# Side-chain swaps in a minibinder against an SRPBCC family protein

The target is an SRPBCC family protein from Actinomycetes.

Target sequence: MATLKLSQSRAVPVPVEEAFDRVLPYPLPEIFRRRSVAIPPIKEVRDQVGEWGSVGQTRTIVTTDGGTLRETLTSLDRPGSFGYTISPLSGPMKPLIASAIGRWSFDSAGTGTRITWAWDITPTTAGRLLMPAFGAMWNSYARKALEEVEAILLK

Starting binder: SKKTIIKAIALLIAMAIVTPIAKALYKYVDENYDEDDNESYKDRVDDIIEEILYDDFEAAKKLLQ

Folding the sequences together gives this model.
């Protein structure tokens, strides 16, 4: 079954290892604080044991609208990338997204880093028909999240 | 809850209305601008679609109440 691939990138003026090490464990509510229509900010995470950064860790993401998603960290390739899976449990994405494979990539860009956030989406039947609209929401959401990441890294 | 169902239906309605608009706008950008342009016209399209989607979502929620 064909999946939908979405990505957004932003260059930041910090070295690759620093960008990787700071983004991986960073509190999700501080990154994902700006809404795009039906994609809400992250309010909190639940069921996380220890600092995020070990393959096999899981947590529950809770959004400001009360939706929930289950996240599993599936790969770490320091300092270049880390990957995870997302399954909506409740909320506005559940009728649209069956699952997604997420990846954060960190590539050298001069003396800085290009950070790429990507989703490889397996849509629901209804979601398949609506992916252009979902993609626009996600792209905007991701650009906002990457702006927050840059701001965080420059403090 | 009734509010949660209304939001879900409203979102689906708004997305169904906006999807053909989104397809047309992305097609227009693909046909009229070089892929090497520094400014991403697709980012501008994303913003336009987001605004239309928000407006339709809010209108649909109001009408379903």
């Amino acid at each position: 079954m064909a999946t939908l691939k979405l990505s957004q990138s932003r260059a930041v003026p910090v070295p690759v290892e620093e960008a990787f090490d700071r983004v991986l464990p960073y509190p999700l509510p501080e990154i994902f604080r700006r809404r795009s229509v039906a994609i809400p900010p992250i309010k909190e995470v639940r069921d996380q044991v220890g600092e995020w950064g070990s393959v096999g860790q899981t947590r529950t993401i809770v959004t400001t609208d009360g939706g929930t998603l289950r996240e599993t960290l599936t790969s770490l390739d320091r300092p270049g990338s880390f990957g995870y899976t997302i399954s909506p449990l409740s909320g506005p994405m559940k009728p649209l997204i069956a699952s997604a494979i997420g990846r954060w990539s960190f590539d050298s860009a001069g003396t800085g880093t290009r950070i790429t956030w990507a989703w490889d989406i397996t849509p629901t039947t209804a979601g398949r028909l609506l992916m252009p609209a979902f993609g626009a929401m996600w792209n905007s959401y991701a650009r906002k999240a990457l702006e927050e990441v840059e701001a965080i890294l420059l403090k | 809850s009734k509010k949660t169902i209304i939001k879900a239906i409203a979102l689906l309605i708004a997305m169904a209305i906006v999807t053909p608009i989104a397809k047309a706008l992305y097609k227009y950008v693909d046909e009229n601008y070089d892929e090497d342009d520094n400014e991403s016209y697709k980012d501008r399209v994303d913003d336009i679609i987001e605004e239309i989607l928000y407006d339709d979502f809010e209108a649909a929620k109001k009408l379903l109440q």

All structures and binding changes here are a model's predictions, not measurements.

## Round 1: Leu11Phe/Tyr26His

In the binder's first helix, Leu11 rests against target Ala38, while Tyr26 grazes target Pro132 and Ala136. If these swaps are made, binding is likely to be poorer, so the starting design remains the running best.

Phe11 adds contacts with target Pro92, Leu96 and Met137, but binder Met15 loses the last two, and binder Asp46 loses its salt bridge to target Arg143. The ring may crowd out its neighbor, though His26 could also contribute.

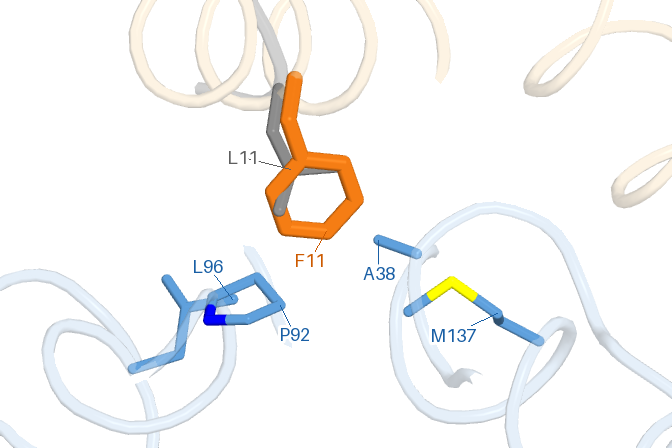
Leu11Phe beside target Ala38, Pro92, Leu96 and Met137, with the old side chain gray, the new one orange and target residues blue. Throughout, dashed lines are the polar contacts of just the one model drawn; the discussion ignores those that don't recur across predictions.

## Round 2: Asp43Lys/Glu50Tyr

In the binder's second helix, Asp43 forms a salt bridge with target Arg143. Glu50 forms another with target Lys144 and hydrogen-bonds to target Ser36 and Ser140. This variant is predicted to lose a great deal of affinity.

The model cannot place it reliably. Removing two acids opposite a basic patch, and adding a lysine, plausibly turns attraction into repulsion.

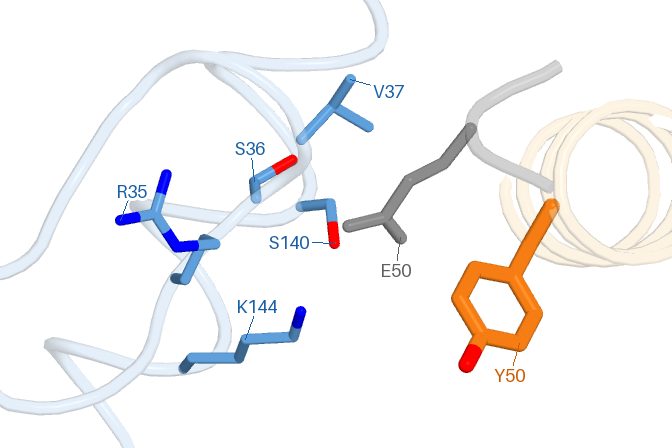
Glu50Tyr overlaid on the earlier pose, near target Ser36, Ser140 and Lys144.

## Round 3: Met15Tyr/Ala16Leu

Binder Met15 nestles among target Leu96, Leu130, Ala133, Phe134 and Met137, while Ala16 just reaches target Leu130. What this pair produces in the model is much weaker binding.

No dependable pose emerges. A rigid, polar-tipped tyrosine may fit that hydrophobic patch badly, but the extra bulk at position 16 is also a suspect.

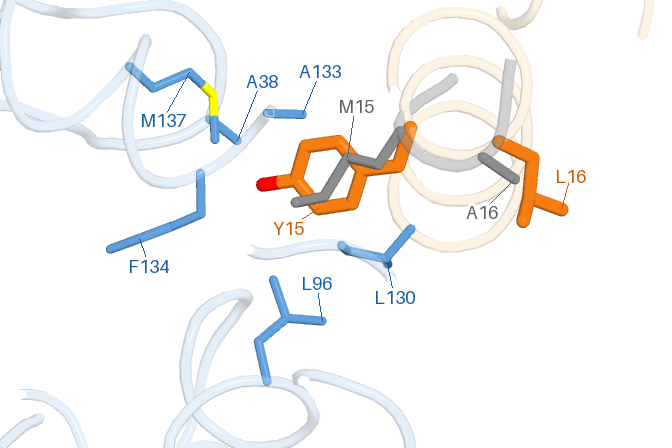
Met15Tyr/Ala16Leu with target Leu96, Leu130, Ala133, Phe134 and Met137.

## Round 4: Thr19Val/Glu50Ser

Binder Thr19 lies against target Pro132, and Glu50 links to target Ser36, Ser140 and Lys144. The predicted effect on binding is strongly unfavorable.

The binder's placement is uncertain. Valine is about the size of threonine, so the likelier culprit is serine, which lacks glutamate's reach and charge. Neither swap is tested alone.

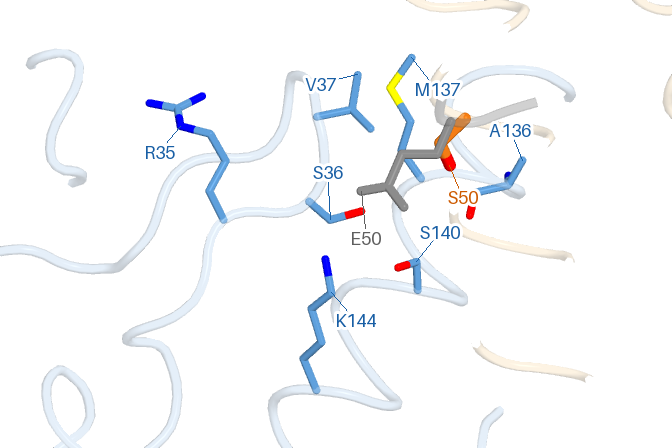
Glu50Ser with target Ser36, Ser140 and Lys144.

## Round 5: Ala16Gln/Lys23Ala

On the binder's first helix, Ala16 brushes target Leu130 and Lys23 leans on target Pro132. With both swaps made, binding is expected to be far poorer.

There is no trustworthy complex to inspect. Glutamine may be too large or polar beside the target's leucine, and alanine probably cannot reach the proline as lysine does.

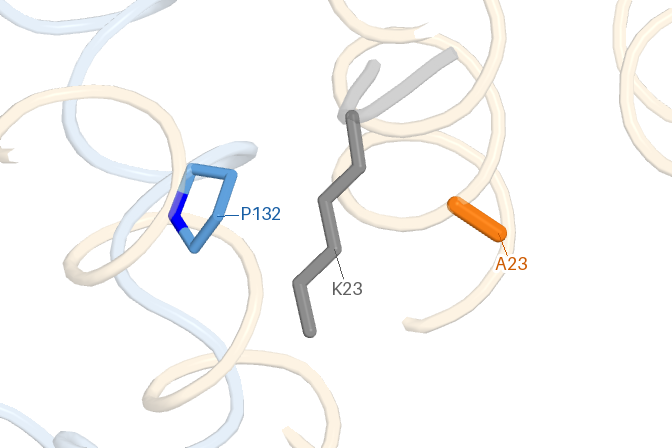
Lys23Ala superimposed on the earlier pose, beside target Pro132.

## Round 6: Thr19Trp/Asp47Asn

Binder Thr19 contacts target Pro132, and Asp47 pairs its charge with target Arg143. The variant loses much of its predicted affinity.

Its docking is unresolved. Tryptophan may need more room than this spot offers, while neutral asparagine cannot keep the salt bridge.

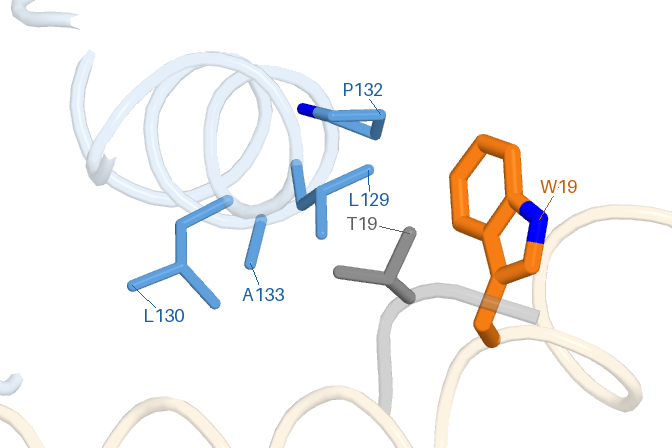
Thr19Trp with target Leu129, Leu130, Pro132 and Ala133.

## Round 7: Leu12Ile/Asp43Gln

Binder Leu12 only skims target Leu96 and Leu130, while Asp43 sits against target Arg143 in a salt bridge. The modelled result is tighter binding, and both swaps are carried forward in the new running best.

Ile12 settles against target Leu130, and Gln43 still touches Arg143 without the charge pair. Binder Leu11 also gains target Leu96, and binder Phe57 gains target Ala38. Better hydrophobic seating may explain the gain, though neither swap can be credited alone.

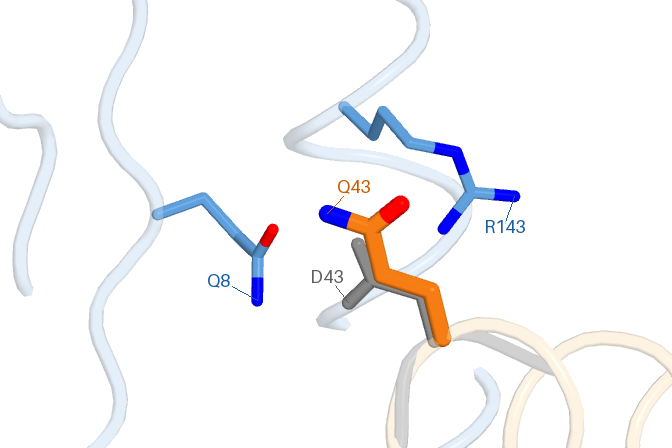
Asp43Gln with target Gln8 and Arg143.

## Round 8: Asp46Tyr/Glu50Met

In the running best, Asp46 hydrogen-bonds to target Asn139, and Glu50 still engages target Ser36, Ser140 and Lys144. The computed effect of replacing both is severely unfavorable.

The model settles on no clear arrangement. Methionine roughly matches glutamate's length but cannot reproduce its polar bonds, which suggests that filling the space is insufficient. Tyrosine's bulk may add to the damage.

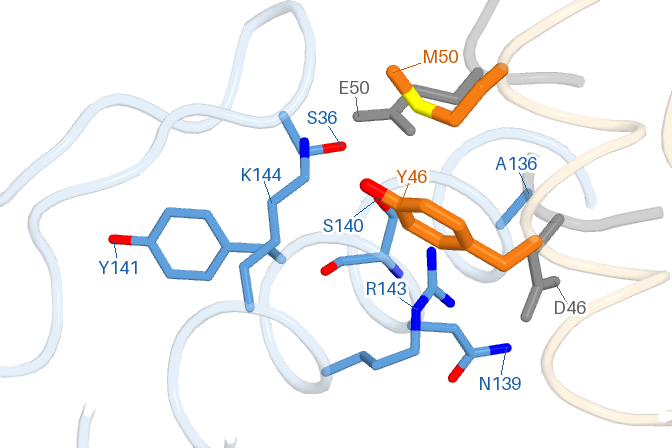
Asp46Tyr/Glu50Met overlaid on the earlier pose, near target Ser36, Asn139, Ser140 and Lys144.

## Round 9: Asp46Ala/Glu50His

The same binder acids change again: Asp46, the partner of target Asn139, and Glu50, the partner of target Ser36, Ser140 and Lys144. If they become alanine and histidine, binding is likely to be much poorer.

The new contacts cannot be read with confidence. Histidine can hydrogen-bond, but neither replacement is negative, so this patch probably needs at least one of these carboxylates.

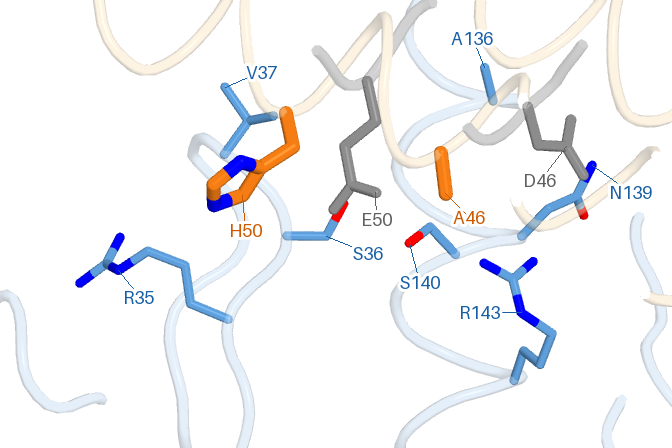
Asp46Ala/Glu50His placed on the earlier pose, with target Ser36, Asn139, Ser140 and Arg143.

## Round 10: Phe57Leu

Phe57, late in the binder's second helix, covers target Val37 and Ala38. The leucine variant is predicted to keep about the same affinity, and the running best retains Phe57.

Leu57 makes only glancing contact with Val37, and binder Leu11 loses target Leu96. Since these losses cost little, position 57 appears to tolerate a smaller hydrophobic residue.

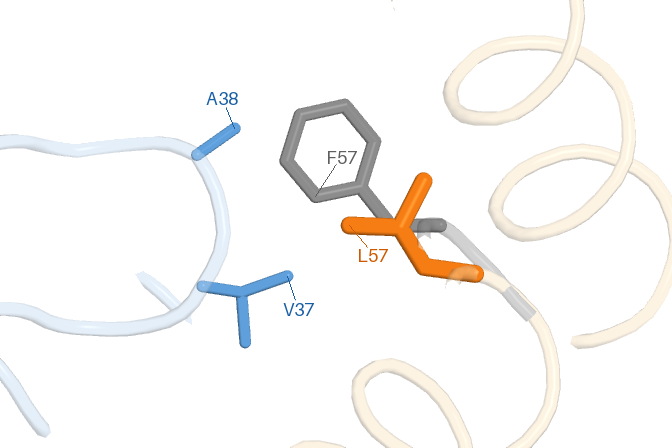
Phe57Leu with target Val37 and Ala38.

## Round 11: Val18Thr/Leu53Ile

Binder Val18 lightly touches target Ala133, while Leu53 fits against target Val37, Ala133 and Met137. What these swaps produce is far weaker predicted binding.

No reliable pose is found, although both swaps roughly preserve size. Threonine may put a hydroxyl in nonpolar surroundings, or isoleucine's branch near the backbone may spoil the fit at position 53.

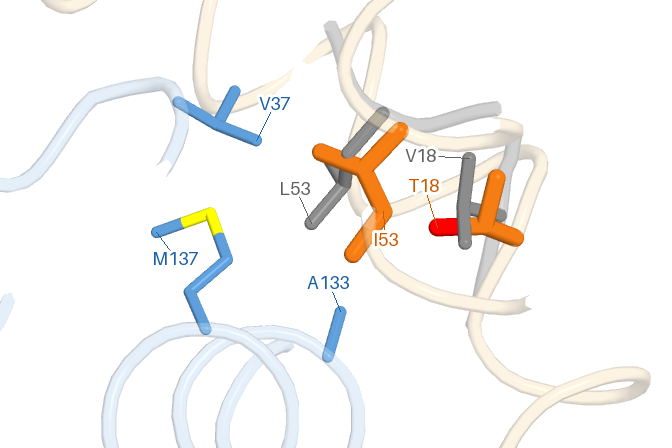
Val18Thr/Leu53Ile with target Val37, Ala133 and Met137.

## Round 12: Thr4Leu/Ile49Val

Near the binder's N-terminus, Thr4 scarcely reaches target Gly91. On the second helix, Ile49 rests on target Ala136. The predicted effect on binding is favorable, and both swaps join the running best.

Leu4 lies across target Asp65, Gly66, Gly67 and Gly91, while Val49 keeps Ala136. Binder Lys7 gains packing and a salt bridge with target Asp65, and binder Ile12 meets target Pro95. Glycines leave backbone accessible, so leucine plausibly extends the interface there, though Val49 may also help.

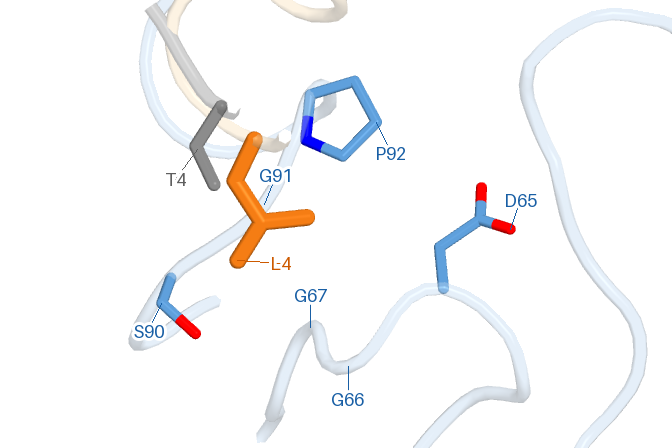
Thr4Leu with target Asp65, Gly66, Gly67 and Gly91.

## Round 13: Ala16Asp/Tyr54Trp

Both binder residues make marginal contacts, Ala16 with target Leu130 and Tyr54 with target Val37. If both are swapped, binding is expected to be far poorer.

The bound geometry is uncertain. Aspartate brings a charge beside a hydrophobic residue, and tryptophan adds bulk. Together with rounds 3 and 5, this suggests keeping position 16 small, although each case includes a second swap.

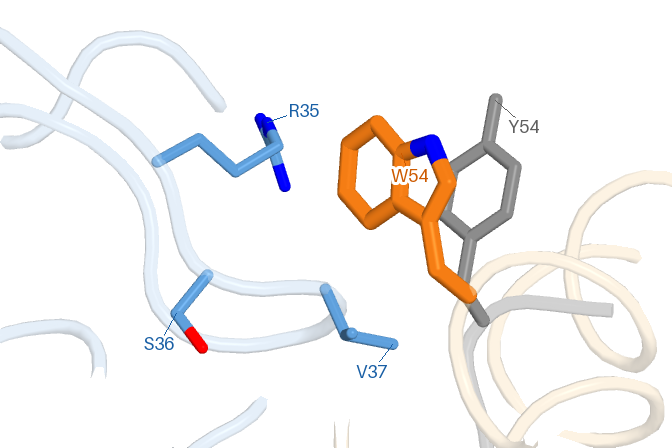
Tyr54Trp with target Arg35, Ser36 and Val37.

## Round 14: Leu4Gln/Tyr26Phe

Binder Leu4 spans target Asp65, Gly66, Gly67 and Gly91, while Tyr26 skims target Pro132 and Ala136. This variant suffers a large loss of computed affinity.

It cannot be docked with confidence. Polar glutamine may replace leucine's packing poorly, though the missing tyrosine hydroxyl could matter too.

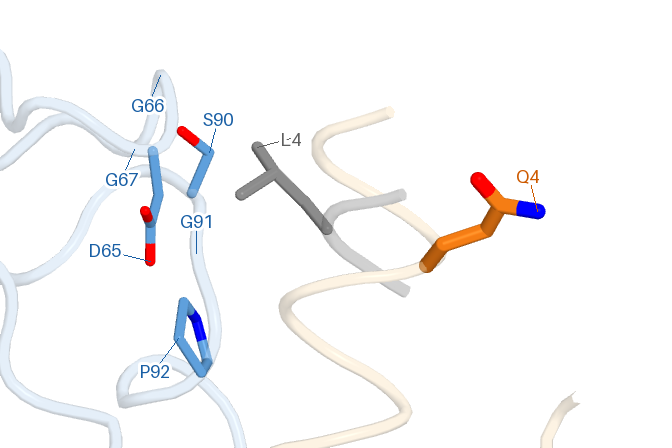
Leu4Gln overlaid on the earlier pose, near target Asp65, Gly66, Gly67 and Gly91.

## Round 15: Tyr54Leu

Binder Tyr54 has only a slight contact with target Val37. What leucine produces here is essentially unaltered binding in the model, so the running best keeps Tyr54.

Leu54 sits more fully against Val37, while binder Lys7 loses its packing against target Asp65. The two changes may cancel, or this position may simply contribute little.

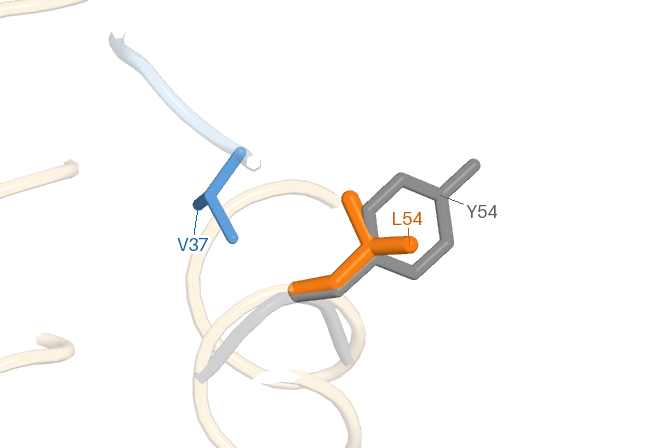
Tyr54Leu with target Val37.

## Round 16: Thr19Phe/Ala22Phe

Binder Thr19 and Ala22, about a helical turn apart, both press against target Pro132. The modelled effect of two phenylalanines is strongly unfavorable.

No convincing complex results. Small residues probably let the binder's helix approach the target closely, and two rings could hold the surfaces apart.

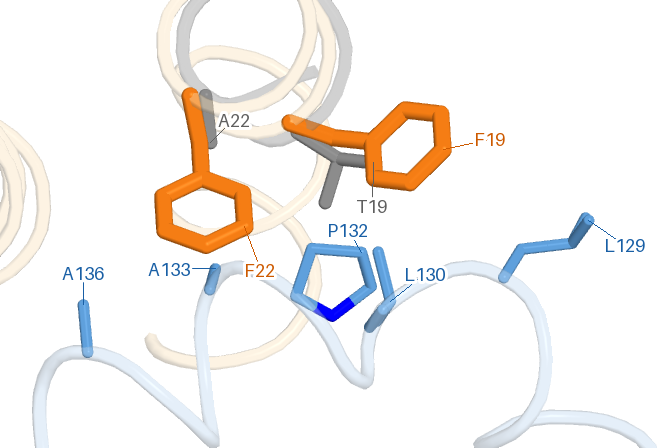
Thr19Phe/Ala22Phe with target Leu129, Pro132, Ala133 and Ala136.

## Round 17: Met15Leu

In the running best, Met15 contacts target Leu96, Leu130, Ala133 and Phe134. If it becomes leucine, binding is predicted to be better, and this variant takes over as the running best.

Leu15 keeps those partners, and binder Val18, Ala22 and Val49 all close onto target Ala133. Binder Leu4 gives up target Gly66 and Gly67, and Lys7 its packing on target Asp65. The shorter, branched side chain seems to fill the patch while letting both helices sit closer.

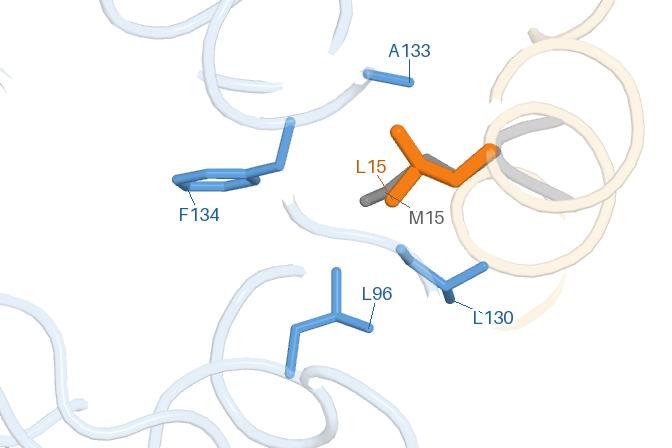
Met15Leu with target Leu96, Leu130, Ala133 and Phe134.

## Round 18: Leu11Ala/Leu15Ala

Binder Leu11 touches target Ala38, Pro92, Leu96 and Met137, and Leu15 touches target Leu96, Leu130, Ala133 and Phe134. The double alanine variant is expected to lose affinity sharply.

Ala11 merely grazes Ala38 and Pro92, and Ala15 holds only Leu130. Binder Val18 loses target Ala133, and binder Leu4 trades target Gly91 for Gly66. Binder Lys7 no longer sits near the like-charged target Arg35, but lost hydrophobic packing apparently outweighs that relief.

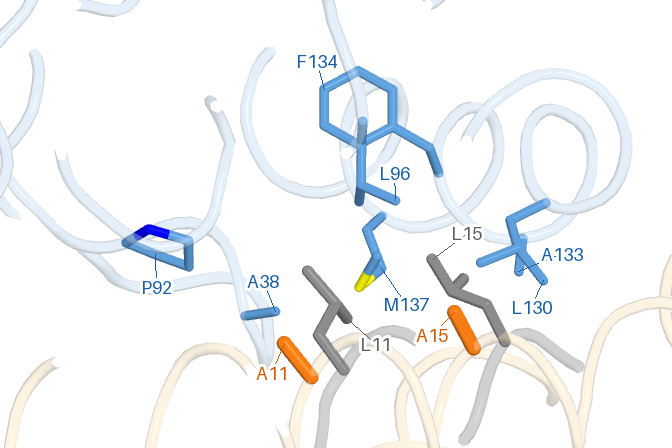
Leu11Ala/Leu15Ala with target Ala38, Pro92, Leu96, Leu130 and Phe134.

## Round 19: Leu4Tyr/Thr19Leu

Binder Leu4 rests on target Asp65 and Gly91, and Thr19 on target Pro132. These swaps produce much weaker predicted binding, leaving the running best unchanged.

The pose is too uncertain for contacts to explain the loss. Both side chains grow, so crowding at either site is plausible.

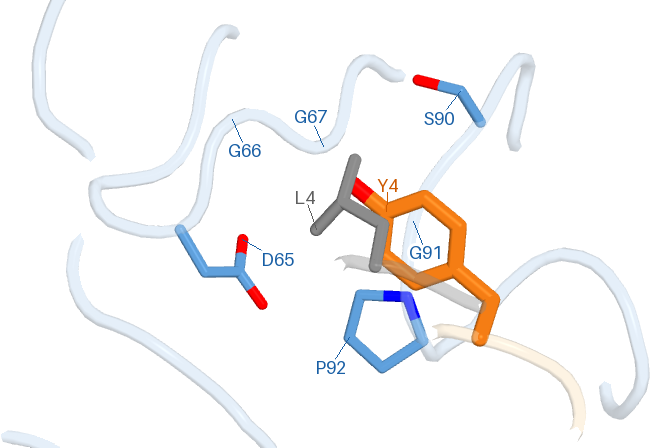
Leu4Tyr with target Asp65, Gly66, Gly67 and Gly91.

## The overall best design

The best design comes from round 17 and carries Thr4Leu/Leu12Ile/Met15Leu/Asp43Gln/Ile49Val. It is predicted to bind far better than the start, with a confidently modelled interface.

Final binder: SKKLIIKAIALIIALAIVTPIAKALYKYVDENYDEDDNESYKQRVDDIVEEILYDDFEAAKKLLQ

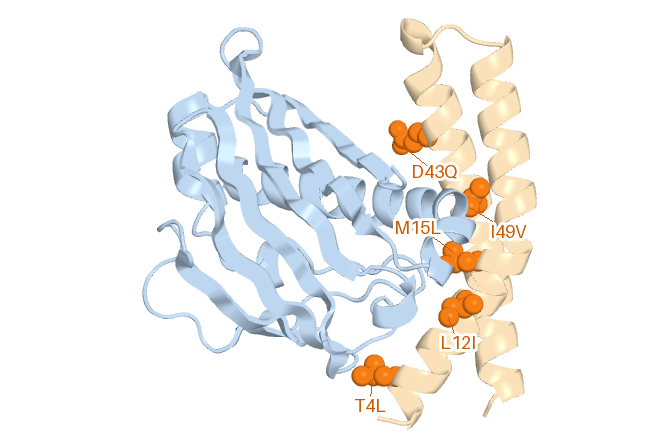
The final complex, with the target pale blue, the binder pale orange and the side chains that differ from the start as orange spheres.

## What this target wants from a binder

The predictions favor medium-sized aliphatic residues at the center. Binder Leu11 and Leu15 cover the target patch around Leu96, Ala133 and Met137, with binder Ile12, Val18, Val49 and Leu53 alongside and Leu4 reaching target Asp65 and Gly91. Met15Leu is the only gain traced to a single swap. Variants with aromatics or alanine at 11 or 15 fare worse.

They also favor acids opposite the target's polar, basic patch. Binder Glu50 engages target Ser36, Ser140 and Lys144, Asp46 engages target Asn139 and Arg143, and Asp47 shares that arginine. Binder position 43 can be a neutral glutamine, and positions 54 and 57 each accept leucine with little predicted change.

The model's results argue against replacing Glu50, adding polarity at binder positions 4 or 18, or enlarging binder Ala16, Thr19 and Ala22, which face target Leu130 and Pro132. These warnings all come from paired swaps, so the blame on any one position remains an inference.